The starting design was a 63-residue minibinder that sat against a bacterial ricin B lectin domain-containing protein, mainly through one helix and several loops.

Target sequence: MRKYSRTRRLMTASTVLVAGGVLLWPDAAVARPASPETPAGISGDFQLVNVETGKCATVAGGVSTENNVRLVQFNCDTHPSRRWTISTNNGNGRQFVNGQTRKCATVAGGVSTENNVELVQFNCDTHPSRRWFVTNWNGSSYQLVNAQTRKCMTVAGGVSTENNVHLVQFTCDTDPSRRWVLRRVGQILD

Starting sequence: MRFRRIEVTRDEFGNPSAPADAVFVDPETGEYYPAVGNVPPEYDTLDLLELAAAGEFYSEVEE

Structure prediction before any mutation:
Amino acid sequence: MRKYSRTRRLMTASTVLVAGGVLLWPDAAVARPASPETPAGISGDFQLVNVETGKCATVAGGVSTENNVRLVQFNCDTHPSRRWTISTNNGNGRQFVNGQTRKCATVAGGVSTENNVELVQFNCDTHPSRRWFVTNWNGSSYQLVNAQTRKCMTVAGGVSTENNVHLVQFTCDTDPSRRWVLRRVGQILD
Amino acid sequence: MRFRRIEVTRDEFGNPSAPADAVFVDPETGEYYPAVGNVPPEYDTLDLLELAAAGEFYSEVEE
């Protein structure tokens, strides 16, 4: 695995400013060692456990591999659809790949920024809505922020603990239902 | 303003953890990254926690 990436490159187009760095990428940039590509220990299967409801993100019905099947909350049991493989961050977020269906969590339609648009599974293609940042750590949990829409994964209505309540996107506010614990699955480490 | 070095640890399930007010430092560049509101998409907070747990970034808290 490479420890460093190619010379940092700021396109002269508007990108998010890199904190603390002078961007010297254009043709005059001094070459730098590549950054480490990916920390060890990120890959693996996780349950995504909602902080408010204690339920796990899953695919409705648990088995269909069709695109646009809704994501819902459900008991955090051992069924493979309750598990998600979280990819490395490629600079634009991570895919959440369902352990049963092998499809990616995404926002229905891929582009709307409205609150309450449903989350669904879809082919793990290159569209940014298939990717999520695991971010805004508060000491115990994260928000899961869609790379396209910049909205948070949450449970519709925010409070019901019933199985099969839909997952939707919503403004990344302070409500506990916008927060998720990534619970690593597999052998318990004693 | 004073900062204290902390260590990012892993729980019994391997999950990294740090205080909510931690900042993460790239030792190559000296850049600081907060746990909250991290704007550059190259690192999300999970990246920062894992890099610090692996000893590749430093982690600090303000005293």

Binder residues D44 to L49, at the start of the helix, lay across target R94, V134, W137 and Y142. Binder loops added backbone hydrogen bonds to target N89, N136, W137 and R184. All structures and binding changes here were predicted by computation, and none was checked by measurement.

## Step 1: E28D/V39A

Both mutations were in binder loops, where E28 grazed target P33 and V39 had no lasting contact. Predicted affinity was essentially unchanged, and the starting design remained the current lead. The pose shifted, but neither new residue engaged the target, suggesting that these side chains contributed little here.

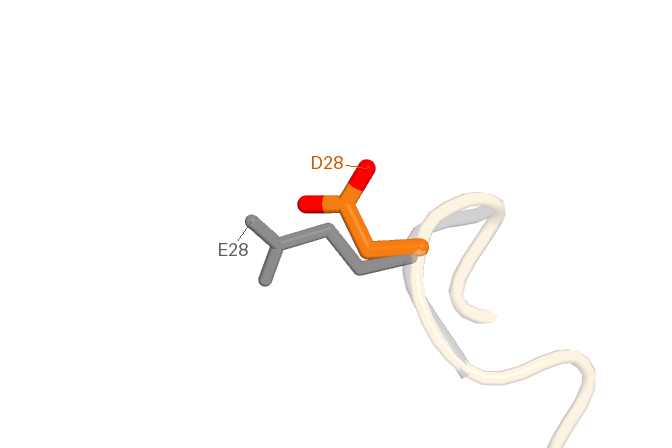
E28D, with the old binder laid onto the new pose and no target residue near enough to draw; close-ups show old side chains in gray, new ones in orange and target residues in blue. In every panel, a dashed line is a polar contact in that particular model; the discussion ignores those that don't recur across predictions.

## Step 2: F13Y/D44N/L51I

In the binder's loops, F13 hydrogen-bonded through its backbone to target R184, while D44 formed a salt bridge with target R94, packed against F133 and V134, and bonded to the V134 backbone. Helix residue L51 touched target P39. The combination was computed to be strongly unfavorable, and no reliable pose emerged. Asparagine cannot form the salt bridge, a plausible cause, though the mutations were not separated.

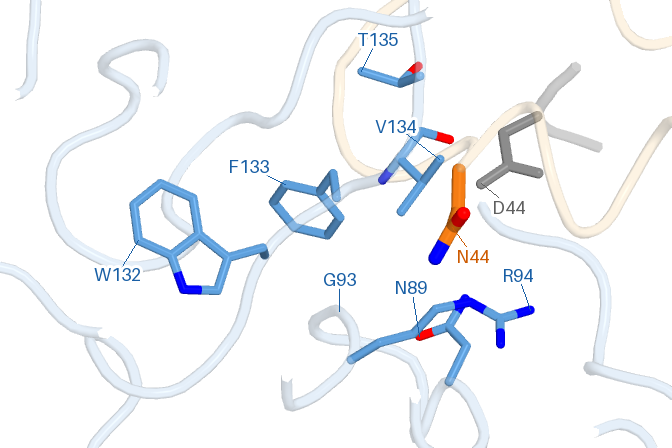
D44N among target residues including N89, R94, F133 and V134.

## Step 3: A18L/A35G

Both loop alanines made backbone hydrogen bonds with target W137, and A35 also rested against it. Predicted affinity decreased sharply, and the binder could not be placed with confidence. Leucine may have crowded the tryptophan, or glycine may have loosened its own loop.

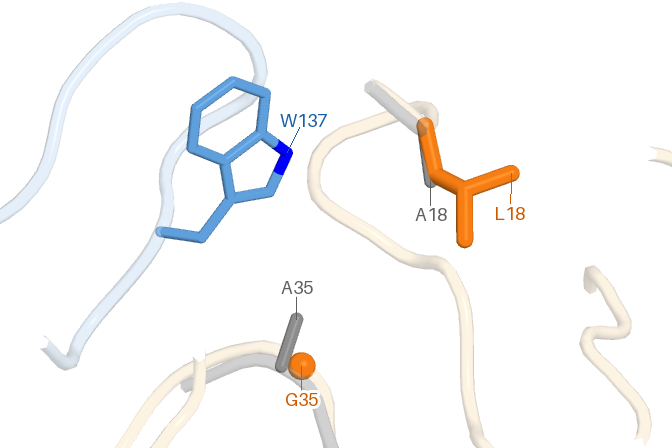
A18L/A35G beside target W137, with the variant laid onto the earlier pose.

## Step 4: R10Y/E31I/T45D

On the binder's strands, R10 sat near the like charge of target R184, and E31 had no regular partner. Helix residue T45 hydrogen-bonded to target V134, T135 and N136 and packed against T135 and W137. These mutations were predicted to diminish binding greatly.

Y10 and I31 made no lasting contacts. D45 added contacts with target Y142 and the W137 backbone, but binder A35 lost its backbone bond to W137 in the shifted pose. A longer polar side chain at position 45 may have disturbed that pairing.

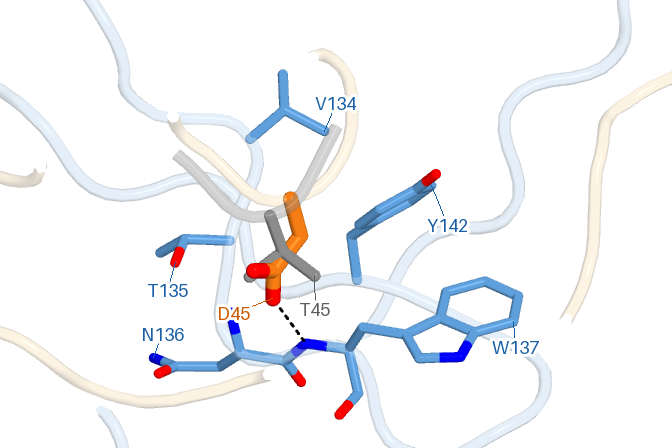
T45D with target V134, T135, N136, W137 and Y142.

## Step 5: T45N/E50R

Within the helix, T45 lay along target residues V134 to W137, and E50 leaned on target I42. The pair caused a large decrease in predicted affinity. N45 reached target Y142, but binder A35 and G37 lost their bonds to target W137 and N136. R50 bonded to the target A40 backbone while approaching positively charged R94 and R184. Crowding at position 45, repulsion at position 50, or both could account for the loss.

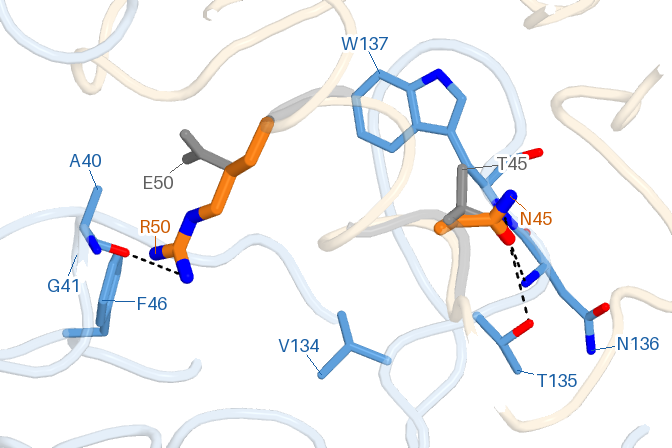
T45N/E50R near target A40 and V134 to W137, with the old binder laid onto the new pose.

## Step 6: S17G

Strand residue S17 brushed target W137 and G139. Removing its side chain was computed to be about neutral, and the mutation was not kept. Glycine still lightly touched W137 in a shifted pose, so the serine hydroxyl probably added little.

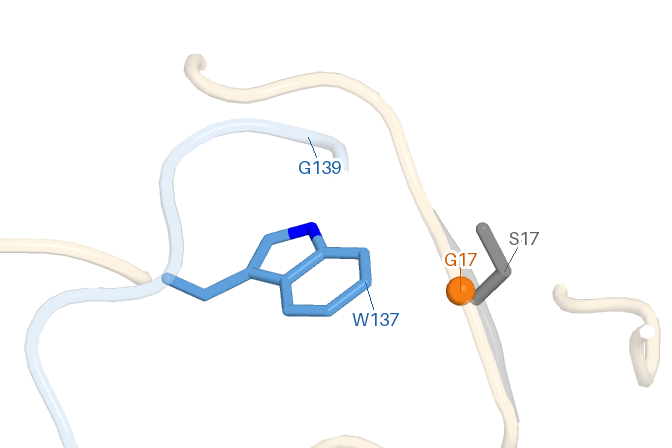
S17G next to target W137 and G139.

## Step 7: N15D/P16L/L49F

On a binder strand, N15 lightly touched target F46, L182 and R184, and P16 grazed target W137. Helix residue L49 packed against target W137 and Y142. Together the mutations were predicted to diminish binding severely, leaving no dependable pose. Phenylalanine may have fitted poorly against the aromatic pair, although replacing the proline could also have altered the backbone.

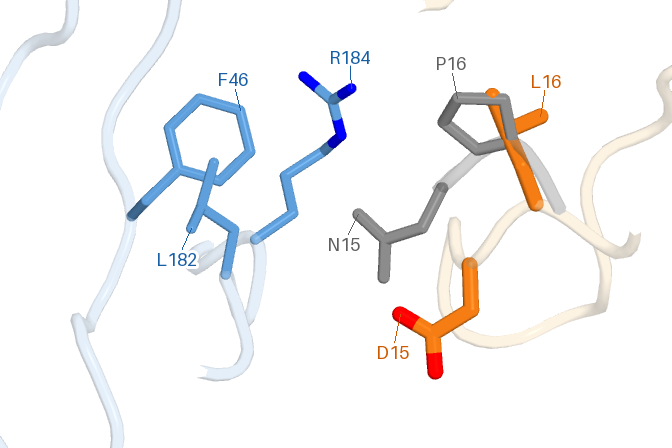
N15D/P16L near target F46, L182 and R184, with the variant laid onto the earlier pose.

## Step 8: L49A

This mutation shortened the helix leucine that met target W137 and Y142. It was computed to be highly unfavorable, and the binder's placement became uncertain. As the only change, it isolated the importance of L49, whose branched nonpolar side chain likely covered aromatic surface that alanine could not reach.

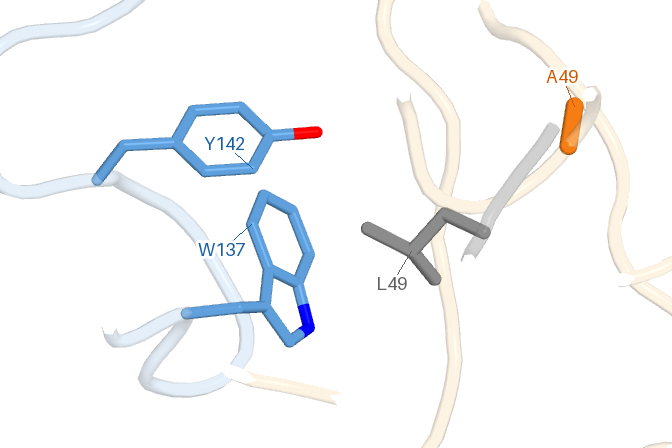
L49A with target W137 and Y142, the variant laid onto the earlier pose.

## Step 9: D44I

Just before the helix, D44 paired with target R94 and hydrogen-bonded to the target V134 backbone. Predicted affinity decreased steeply with isoleucine, and no trustworthy pose remained. A hydrocarbon side chain offers neither charge nor hydrogen bonding. Alongside the asparagine variant in step 2, this suggested a need for the carboxylate.

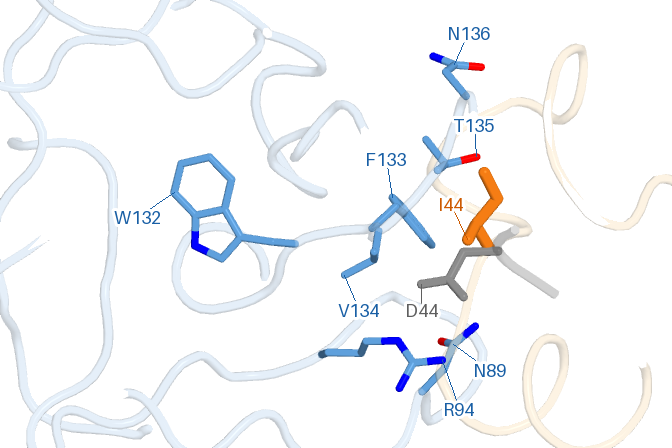
D44I near target N89, R94, F133 and V134, with the variant laid onto the earlier pose.

## Step 10: A20V/V39S/E42D

Among these binder loop residues, A20 rested on target N138, V39 had no persistent contact, and the E42 backbone bonded to target N89. The set was computed to be unfavorable. V20 still met N138, S39 stayed unengaged, and D42 only skimmed N89. Binder A35 and G37 lost their bonds to target W137 and N136 as the pose moved, a likely cost that could not be assigned to any one mutation.

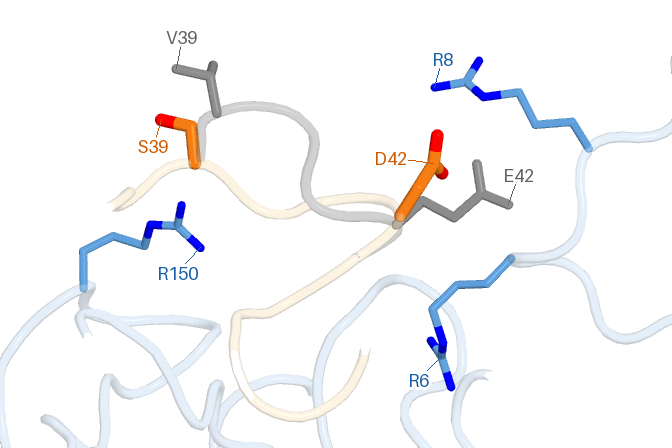
V39S/E42D with target R6, R8 and R150, the old binder laid onto the new pose.

## Step 11: E56W

Loop residue E56 lay against target P36. Tryptophan here was predicted to diminish binding greatly, and no clear pose was found. The modest original contact did not explain so large an effect.

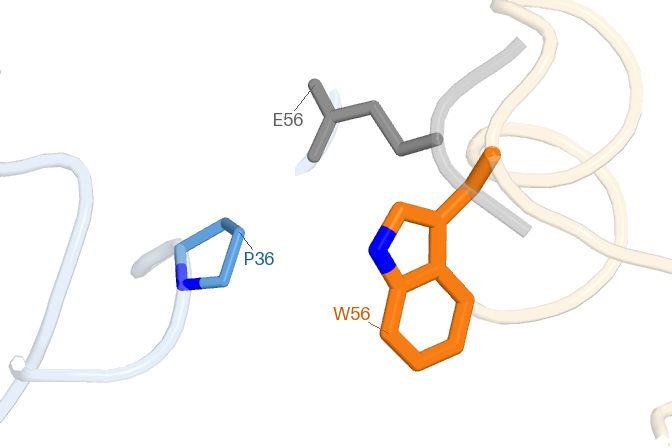
E56W beside target P36, with the variant laid onto the earlier pose.

## Step 12: F13Y/S59A

Loop residue F13 bonded through its backbone to target R184, while strand residue S59 had no regular contact. Predicted affinity increased, and this variant became the current lead. In the shifted pose Y13 only grazed R184 and A59 remained unengaged, so the contacts offered no clear explanation. The result did suggest that F13Y was not the main problem in step 2.

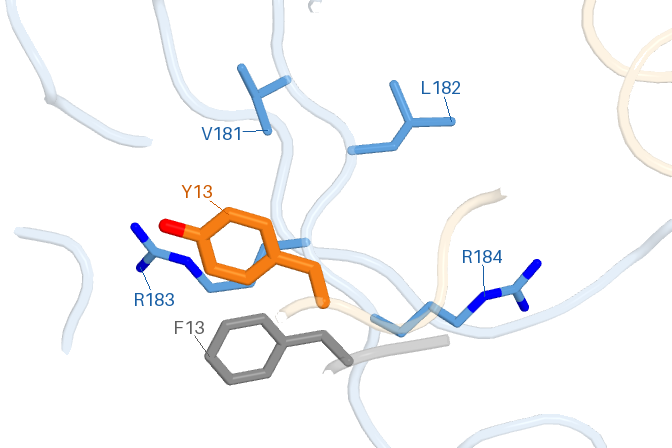
F13Y along target V181 to R184, with the old binder laid onto the new pose.

## Step 13: T45A

In the current lead, helix residue T45 paired its backbone with that of target V134, hydrogen-bonded to target T135 and N136, and packed against T135 and W137. Alanine was predicted to boost binding and was carried forward.

A45 kept the V134 bond and nestled against target T135 and Y142. Binder L46 lost its Y142 contact, but binder A35 gained a backbone bond with target N136. The small side chain probably let that loop settle against the target, outweighing the lost threonine bonds. This fitted the larger aspartate and asparagine variants, in which A35 had lost its bond to target W137.

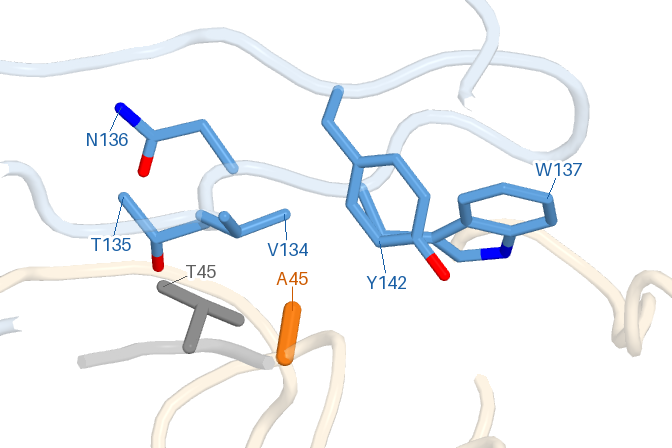
T45A with target V134, T135, N136, W137 and Y142.

## Step 14: N15D/V25Y/E42K

Strand residue N15 now hydrogen-bonded to the target L182 backbone. Binder V25, on another strand, had no lasting contact, and loop residue E42 brushed target N89. The combination was computed to be favorable and became the current lead.

D15 packed against target R184, forming a salt bridge and a hydrogen bond to its backbone. The K42 backbone bonded to target N89, while Y25 stayed unengaged. In the shifted pose, binder N38 bonded to target N136, and binder P40 met target F133. The new charge pair was a plausible contributor, though N15D was never tested alone and had not rescued the step 7 variant.

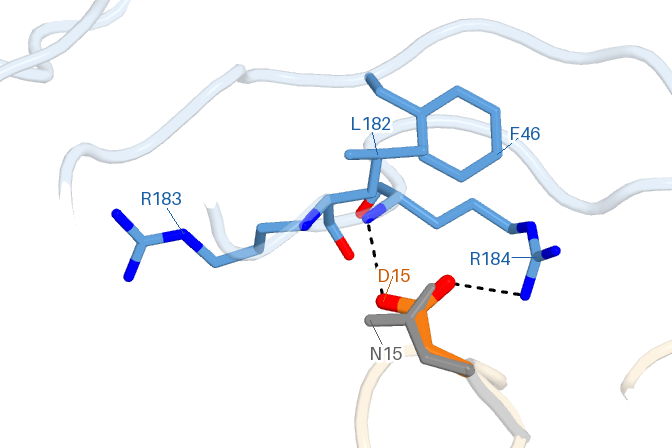
N15D with target F46, L182, R183 and R184, the old binder laid onto the new pose.

## Step 15: Y13I/F57P/E60M

Binder Y13 by now lay against target R183, whereas loop residue F57 and strand residue E60 had no regular partners. Predicted affinity decreased sharply, with no credible pose. Isoleucine may have given up useful aromatic packing, or proline may have distorted the binder's fold.

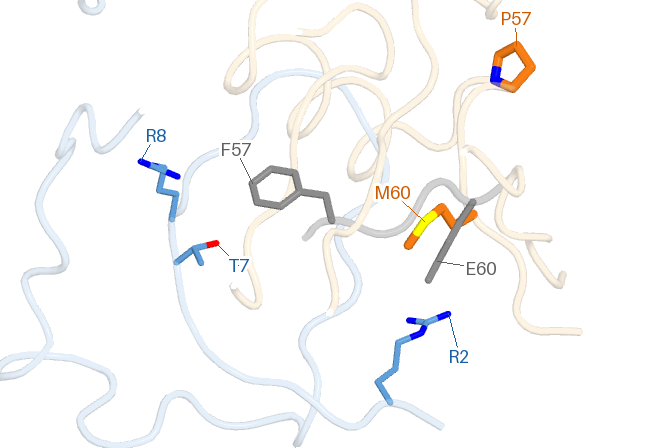
F57P/E60M near target R2, T7 and R8, with the variant laid onto the earlier pose.

## Step 16: E31W

Strand residue E31 made no sustained contact with the target. Its replacement was predicted to diminish binding. W31 touched target S5, and binder L51 met target P39, but binder N38 lost its contacts with target N136 and V145, and binder V39 left target F133. The new packing apparently drew the binder out of a better arrangement.

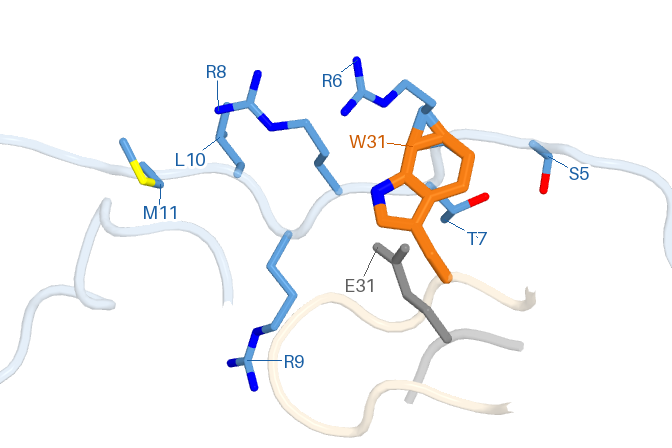
E31W alongside target residues S5 to M11.

## Step 17: A20R

Loop residue A20 sat against target N138. Arginine was computed to be strongly unfavorable, and the complex could not be modelled reliably. Space there was probably limited, which would also fit the milder loss with the valine-containing variant in step 10.

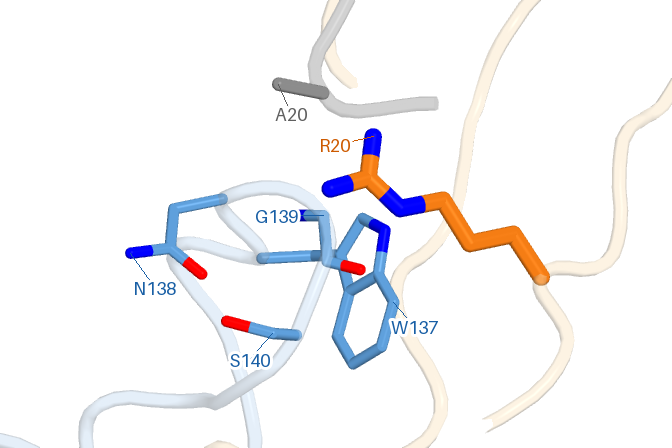
A20R near target W137 to S140, with the variant laid onto the earlier pose.

## The resulting design

The best design was the lead from step 14, carrying F13Y/N15D/V25Y/E42K/T45A/S59A. Its predicted affinity was far higher than at the start, and its interface was modelled with confidence.

Final sequence: MRFRRIEVTRDEYGDPSAPADAVFYDPETGEYYPAVGNVPPKYDALDLLELAAAGEFYAEVEE

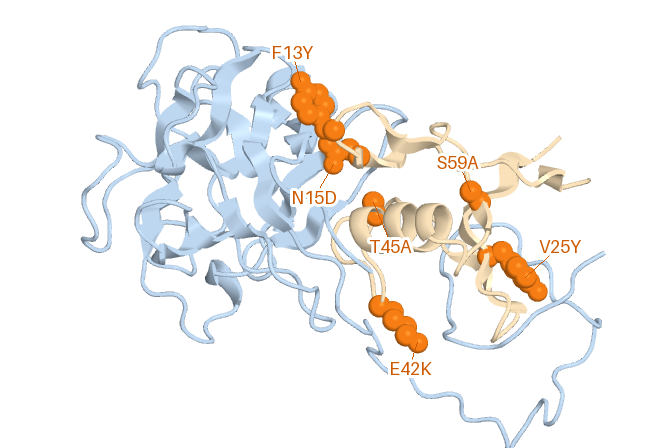
The whole final complex, with the target pale blue, the binder pale orange and side chains that differ from the start as orange spheres.

## What this target wanted

The predictions favored backbone hydrogen bonding along target V134 to W137, supplied by binder A18, A35, G37, A45 and L46. Small side chains seemed to suit this close approach, most clearly alanine at positions 45 and 20. Nonpolar packing came from binder L49 against target W137 and Y142, and from the unvaried L46 against target I42 and V134.

Acidic side chains were favored opposite the target's arginines, with binder D44 and D47 facing R94, and binder D15 and E50 facing R184. Binder Y13 against target R183 may have helped, though it was never isolated.

The predictions argued against removing the charge of D44, shrinking L49, or placing arginine at binder position 20 or tryptophan at 31 or 56. Combined mutations also cast doubt on larger polar residues at 45 and a positive charge at 50. Overall, they favored preserving the bonds to target N136 and W137 over gaining contacts elsewhere at their expense.